The target is a thioredoxin domain-containing protein from Burkholderiales, possibly a single domain of a longer chain. Its binding site is a largely nonpolar surface formed by a strand, a helix and the neighbouring loops, with an arginine on the helix.

Target sequence: MPVFDPVADRTALAAALAGGNTRLVACLCAAWCGTCREYAQTFEQLAAKHPELCFVWVDIETHADWLDDHDIENFPTLLVQDAPQSPGQARFFGPVLPAIGILERMLDADVLGNATVAAPALREHLRAA

Starting minibinder, 83 residues: DDDIEEIIEELKELYEQLEFYNEYYKDDKEKKESFFIQFVYIFLSFIKDIIEDIDDDDDDDDIEKLIEIRTLFAKMFLIMFLN

Modelled complex:
């Protein structure tokens, strides 16, 4: 499964989320961030290994209105949202270092469990777009 | 064993992540604790894997690896819970 761009891959991204059960894994980054560019390869590797998950790359300057007034202070920031999910809740929302092993563990459904944290309602924004 | 060595490398990654939160958010205790809480389940998943991977196939290397794991756990525990 590729890492989706929310504009260029809009139709494919909507189809991937249409099942209602697909976990959304979003990387929130900025184009000027060198750490983000390095992390992009790690994110692509994760997407290739986990076709059951929906990976999306979100430029926070292009899509600032999708952040629901959350302040993204550090990049990369990871957002993991399940469906069905209350809008504005996520299983994980926070900055991460670009390390593939720990990120892969974070994507395991048993590891994050039923945790919830306040976060942008990104899944709803992507569906409305 | 490749499995235990991968666990050690992942623990080092987790330790670096927790150190980053500890330093970067040192003046924002509430935000720092919020990020630590999100990693509690990840931390516990390492304990589960280590218990499942403890094995009798190489006694000499196991002791050195267990000492390294213990050291990493102690450092992370202090960062997350006693800071």

The binder's first two helices lie across target F92 to M106 and reach the loops around target N74 and L112. Each variant alters the working design, meaning the best binder so far, and is compared with it. All structures and binding outcomes here are computer predictions, not measurements.

## Variant 1: Y24->L

Problem: Binder Y24, in helix 1, rests against target N74. What does leucine do in its place?

Solution: Predicted affinity is higher, and Y24->L enters the working design. Leucine still meets target N74. Binder F35 gains contact with target F92, while binder Y25 and S45 lose their packing against target P95 and V111, respectively. A smaller side chain may fit more easily here, though the contacts give no clear reason.

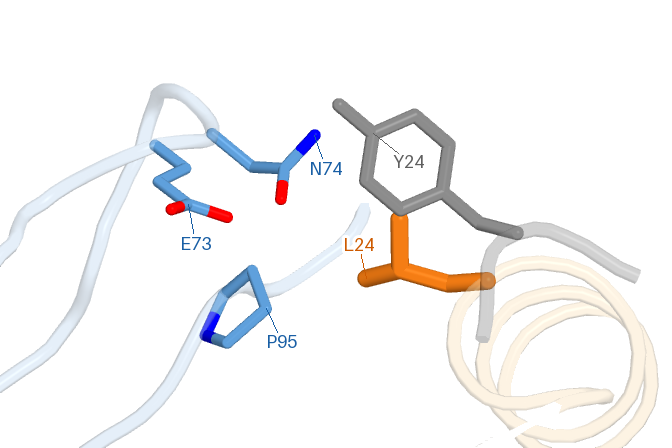
Y24->L beside target E73, N74 and P95, with the old side chain gray, the new one orange and target residues blue. These views use one predicted model apiece and draw its polar contacts as dashes; a bond that most other predictions lack is treated as absent in the text.

## Variant 2: F35->Q

Problem: In helix 2, binder F35 lies along the target strand from F92 to P95. How does polar glutamine compare?

Solution: It comes out ahead in the prediction and is kept. Glutamine only grazes target F93 and G94, but binder Q38 gains a hydrogen bond to the target F93 backbone, and binder Y41 settles against target L112 and A115. Binder F39 loses target M106. Removing the ring may let the rest of helix 2 seat better.

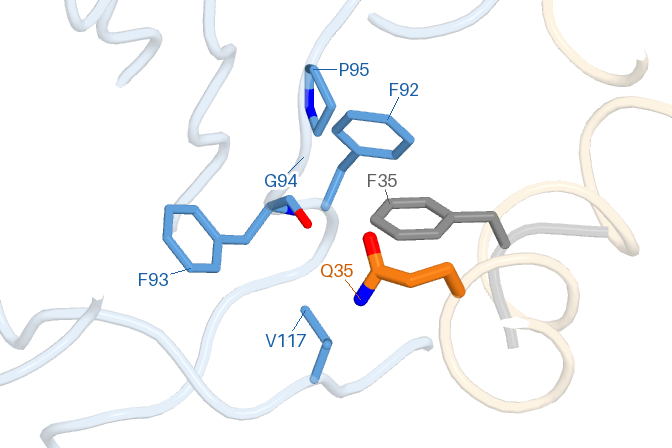
F35->Q with target F92, F93, G94, P95 and V117.

## Variant 3: F39->L

Problem: Binder F39, in helix 2, leans on target F92. What happens when its ring gives way to leucine?

Solution: Predicted affinity is about the same, so F39 stays. Leucine makes only faint contact with target F92 and M106. Binder Q17 loses target V96, and binder Y41 and I42 lose target L112. The ring seems dispensable, although the thinner packing does not explain the tie.

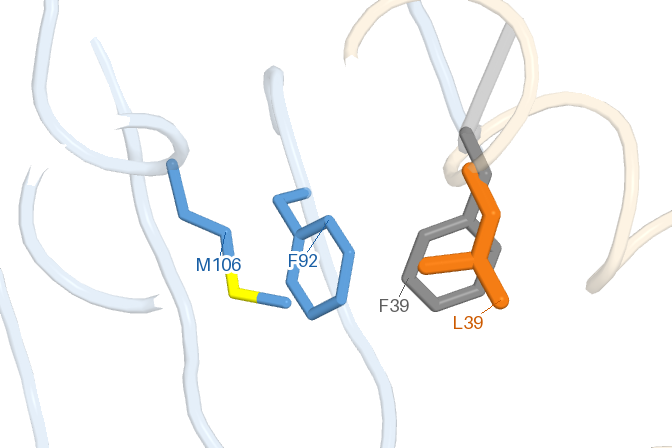
F39->L with target F92 and M106.

## Variant 4: Q17->N

Problem: Binder Q17, in helix 1, sits against target V96. What follows from shortening it by one carbon?

Solution: The variant falls behind in the prediction and is dropped. Asparagine contacts target L97 and hydrogen-bonds to its backbone, but leaves target V96. A short polar side chain probably covers this nonpolar patch less well.

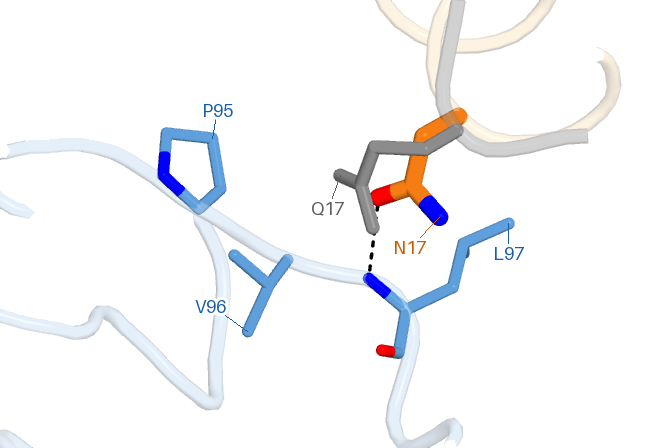
Q17->N with target P95, V96 and L97.

## Variant 5: E16->P

Problem: Binder E16, in helix 1, just brushes target L97. How does proline fare here?

Solution: Predicted affinity is far lower, and the replacement is discarded. The binder cannot be placed reliably on the target, so there are no new contacts to interpret. Proline lacks the backbone NH used in helical hydrogen bonds, and it may distort the middle of a helix that carries much of the interface.

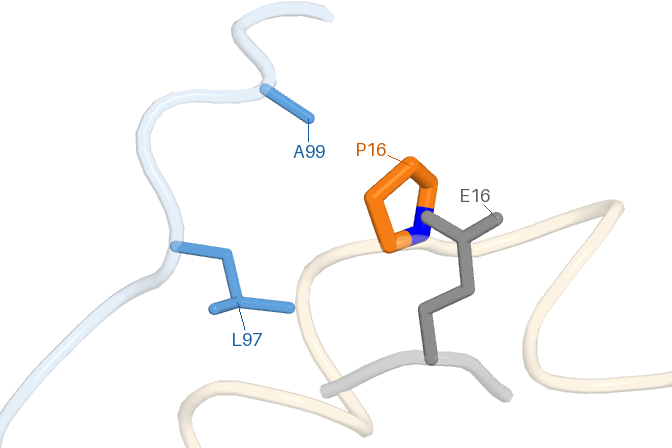
E16->P, laid onto the earlier design's pose, with target L97 and A99.

## Variant 6: F46->W

Problem: Binder F46, in helix 2, covers target I102 and R105. What does a larger ring system do?

Solution: Tryptophan comes out behind in the prediction, so F46 remains. It touches the same target residues, and binder Q35 gains a hydrogen bond to the target F93 backbone. These contacts do not account for the decline; the added bulk may fit awkwardly against the target helix.

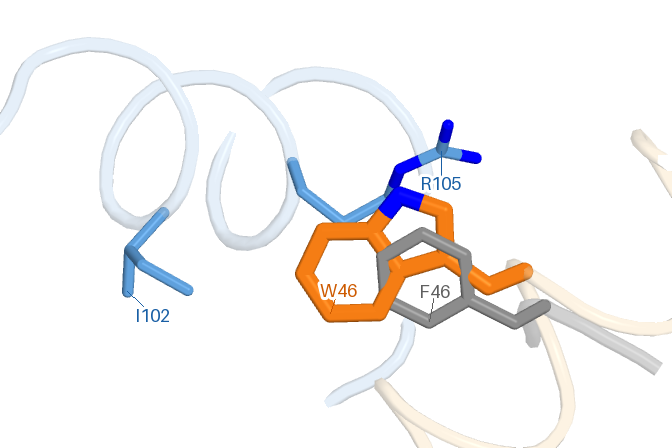
F46->W with target I102 and R105.

## Variant 7: Y25->F

Problem: Binder Y25, in helix 1, lightly touches target P95. Does removing its hydroxyl matter?

Solution: Predicted affinity hardly moves, and the working design keeps Y25. Phenylalanine has no persistent target contact, while binder L24 picks up target P95. The hydroxyl appears to contribute little at this edge of the interface.

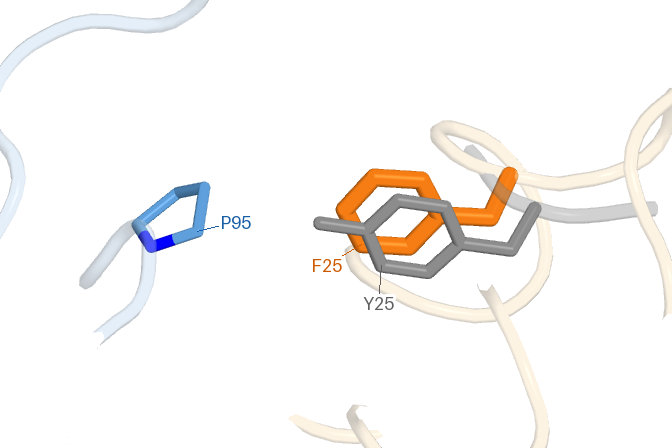
Y25->F with target P95.

## Variant 8: Y41->I/F46->A

Problem: In helix 2, binder Y41 meets target L112 and A115, and binder F46 meets target I102 and R105. What if both rings are replaced with smaller aliphatic groups?

Solution: Predicted affinity is lower, and neither replacement is kept. Isoleucine contacts target V111, and alanine retains only target R105. Binder E13 also loses its packing against target I102, while binder Q35 gains a hydrogen bond to the target F93 backbone. Uncovering target I102 may contribute, but the two replacements cannot be judged separately.

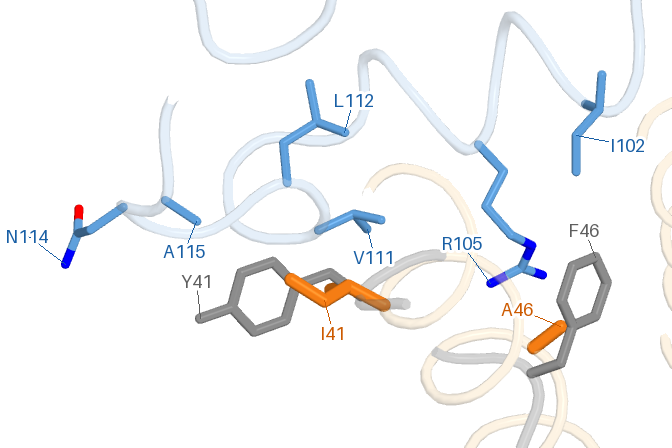
Y41->I/F46->A with target I102, R105, V111, L112 and A115.

## Variant 9: Y41->P

Problem: Binder Y41 lies against the target loop at L112 and A115. What does proline do at this helix 2 position?

Solution: The variant comes out ahead in the prediction and becomes the working design. Proline only skims target V111 and L112, and binder L24 gains target P95. So little contact does not explain the gain. A compact side chain, or a local change in helix shape, might ease the fit beside the loop.

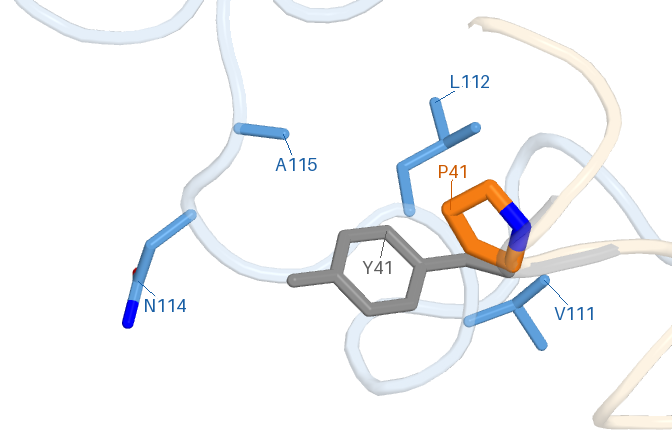
Y41->P with target V111, L112, N114 and A115.

## Variant 10: Y25->F/F46->L

Problem: Binder Y25 grazes target P95, and binder F46 rests on target I102 and R105. How do phenylalanine at 25 and leucine at 46 perform together?

Solution: The prediction is about level, so neither is adopted. Phenylalanine lies against target P95, leucine keeps target R105 but loses I102, and binder I42 gains contact with target R105. A medium-sized nonpolar residue seems adequate at 46, although the replacements could offset each other.

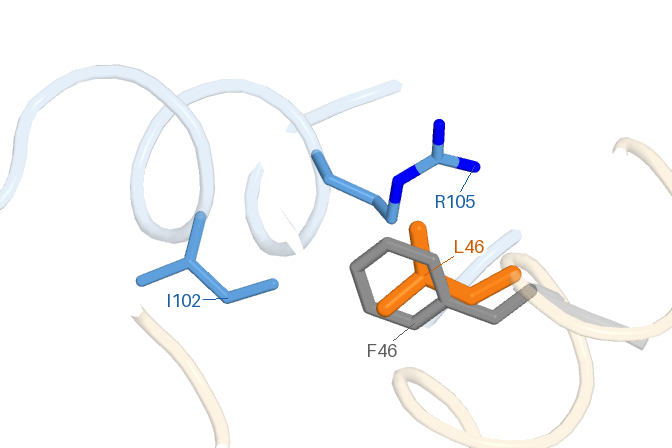
F46->L with target I102 and R105.

## Variant 11: E13->R/Q17->L

Problem: In helix 1, binder E13 touches target A99 and I102 and hydrogen-bonds to the backbone of target G101 and I102. Binder Q17 touches target V96 and bonds to the backbone of target P95 and L97. What do arginine and leucine do in their places?

Solution: Together they lower predicted affinity and are set aside. Arginine touches only target A99, leucine lies against target V96 and L97, and the backbone bonds from both positions disappear. Glutamate suits the exposed NH groups at the start of a helix, whereas arginine cannot accept their hydrogen bonds. That is a plausible cause, though this pair does not isolate it.

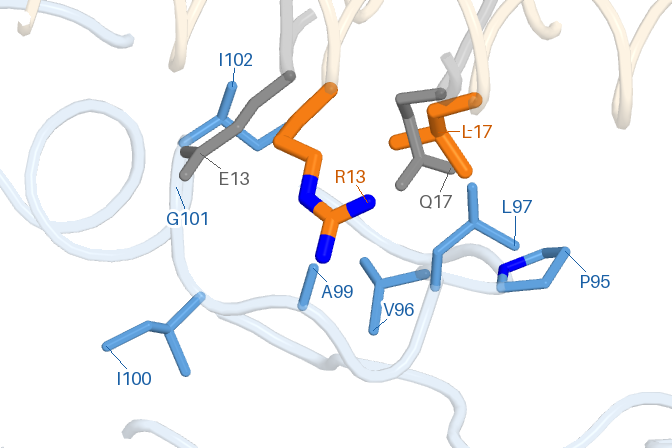
E13->R/Q17->L with target P95 to L97 and A99 to I102.

## Variant 12: E16->A/Q17->L

Problem: Binder E16 has only marginal contact with target L97, while binder Q17 meets target V96 and the backbone of P95 and L97. What happens when leucine at 17 is paired with alanine at 16?

Solution: Predicted affinity is higher, and both replacements join the working design. Leucine nestles against target V96 and L97, alanine just brushes target L97, and binder F20 loses target P95. Nonpolar packing may outweigh the lost hydrogen bonds, and alanine may steady the helix, but neither can be credited alone. Since variant 11 shares the leucine, the contrast suggests that E13->R is the liability there.

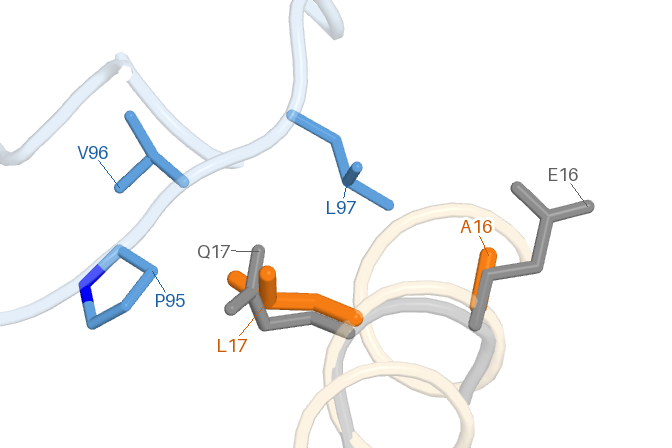
E16->A/Q17->L with target P95, V96 and L97.

## Variant 13: F20->Y

Problem: Binder F20, in helix 1, contacts target L97. What does adding a hydroxyl change?

Solution: The two designs roughly tie in the prediction, and F20 is retained. Tyrosine reaches target P95 as well as L97 but forms no hydrogen bond to the target. The shared ring probably does the useful work.

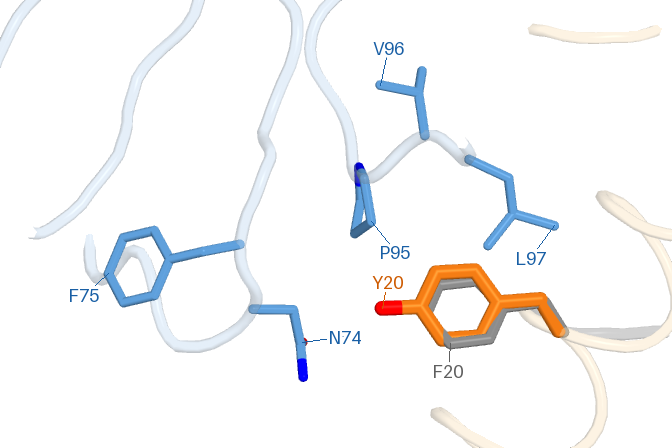
F20->Y with target N74, F75, P95, V96 and L97.

## Variant 14: D28->N

Problem: Binder D28 lies in a loop and has no lasting contact with the target. Does neutralizing it make a difference?

Solution: Predicted affinity is essentially unchanged, so D28 stays. Asparagine also finds no partner, though binder F20 gains target N74. This charge is probably too remote to matter.

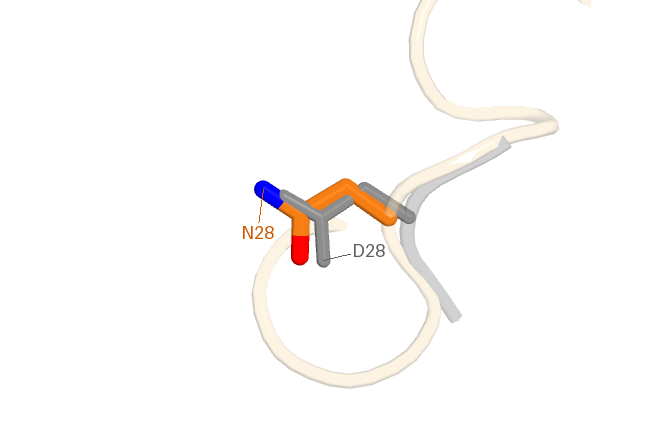
D28->N, with no target residue near enough to draw.

## Variant 15: D62->E

Problem: Binder D62, in helix 3, does not engage the target. What is the effect of a longer acidic side chain?

Solution: The variant draws level in the prediction and is not carried forward. Glutamate likewise stays off the interface, and preserving the charge presumably disturbs little.

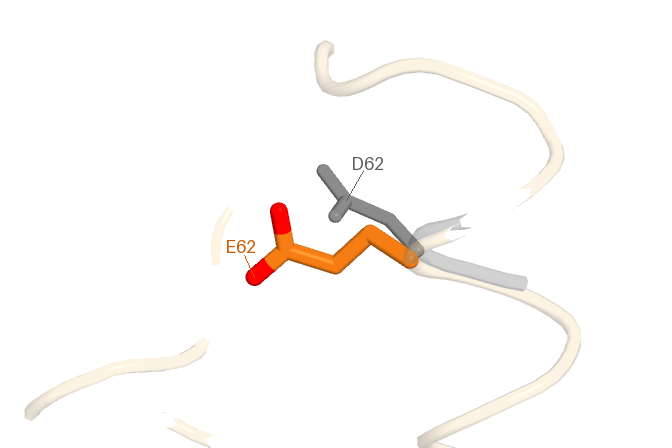
D62->E, with no target residue in drawing range.

## Variant 16: E6->K

Problem: Binder E6, early in helix 1, has no regular target partner. What does reversing its charge do?

Solution: There is no appreciable shift in predicted affinity, and E6 remains. Lysine makes no stable target contact either, suggesting that this position tolerates either charge.

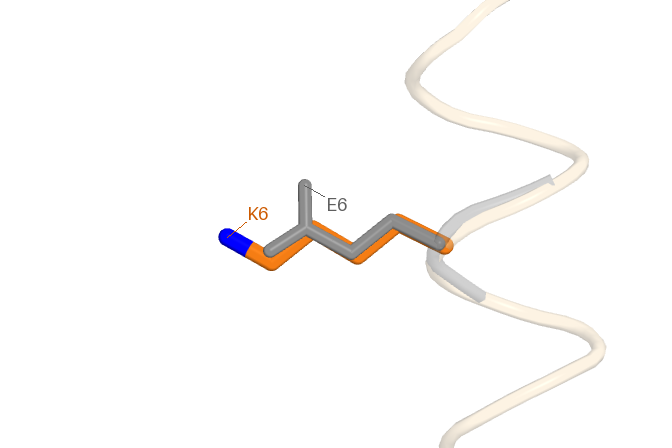
E6->K, with no target residue close enough to show.

## Variant 17: L14->W

Problem: Binder L14, in helix 1, presses against target I102. How does tryptophan compare?

Solution: It comes out behind in the prediction, leaving L14 in place. Tryptophan still touches target I102, but binder F46 loses that contact and binder L17 loses target V96. Elsewhere, binder F20 gains target P95, binder K31 forms a salt bridge with target E73, and binder Q35 bonds to the target F93 backbone. The large ring may disturb the central packing more than these additions can repay.

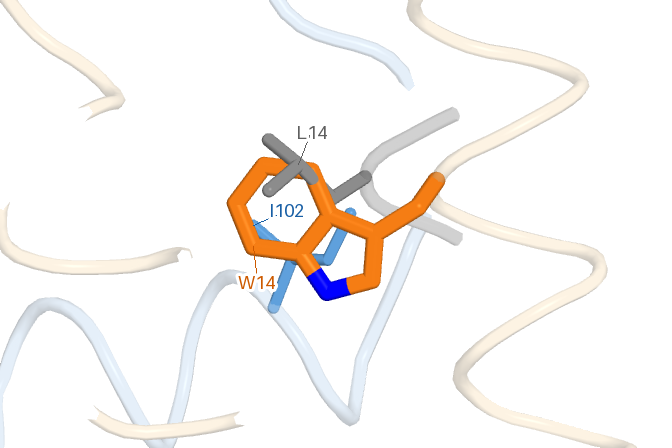
L14->W with target I102.

## Variant 18: Y25->F

Problem: Binder Y25 now makes glancing contact with target E73 and P95. How does phenylalanine fare in this setting?

Solution: Predicted affinity holds about steady, and Y25 is kept. Phenylalanine only grazes target N74, which again suggests a peripheral position where the hydroxyl matters little.

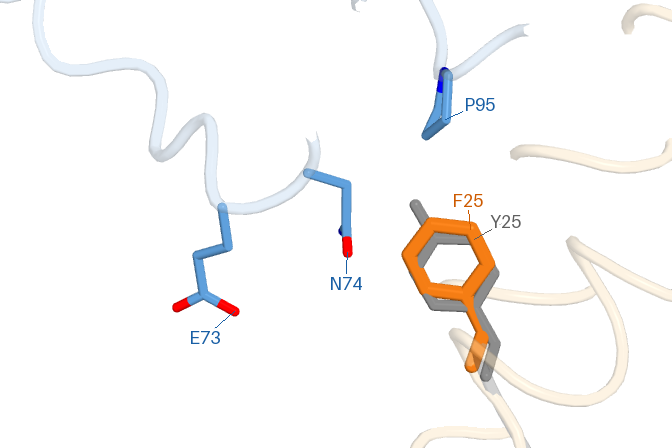
Y25->F with target E73, N74 and P95.

## What the predictions favor

The best design overall is variant 12, which carries E16->A/Q17->L/Y24->L/F35->Q/Y41->P. Its predicted affinity is far higher than that of the starting binder, and its interface is modelled with confidence.

Final sequence: DDDIEEIIEELKELYALLEFYNELYKDDKEKKESQFIQFVPIFLSFIKDIIEDIDDDDDDDDIEKLIEIRTLFAKMFLIMFLN

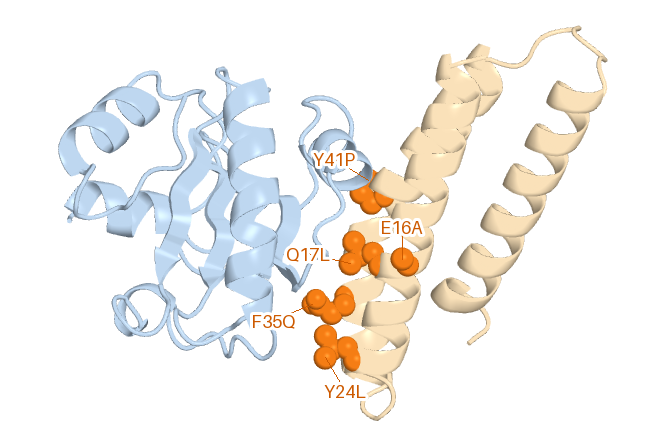
The final complex, with the target pale blue, the binder pale orange and side chains that differ from the start as orange spheres.

The predictions favor a nonpolar centre built from side chains that fit without crowding. Binder L14 and F46 cover target I102, while binder L17, F20, Y21 and L24 line target P95 to L97 and nearby N74. Leucine is preferred to tyrosine at 24, and leucine at 17 is favored in combination with alanine at 16. Binder F39 meets target F92, with leucine about as good, and binder I42 meets target M106 and L112.

Polar contacts surround this centre. Binder E13 caps the target helix at G101 and I102, a role that appears to need a hydrogen-bond acceptor. Binder E10 and D49 form salt bridges with target R105, and binder S45 hydrogen-bonds to it. Binder Y21 and Q38 bond to the target backbone at P95 and F93, respectively. Of these polar residues only E13 is varied, so the case for the others rests on the modelled structure.

On helix 2, the predictions prefer glutamine at 35 and proline at 41 to the original aromatic residues, even though each touches the target less. They argue against tryptophan at binder 14 or 46, asparagine at 17, the pairs Y41->I/F46->A and E13->R/Q17->L, and most strongly against proline at 16, in the middle of helix 1.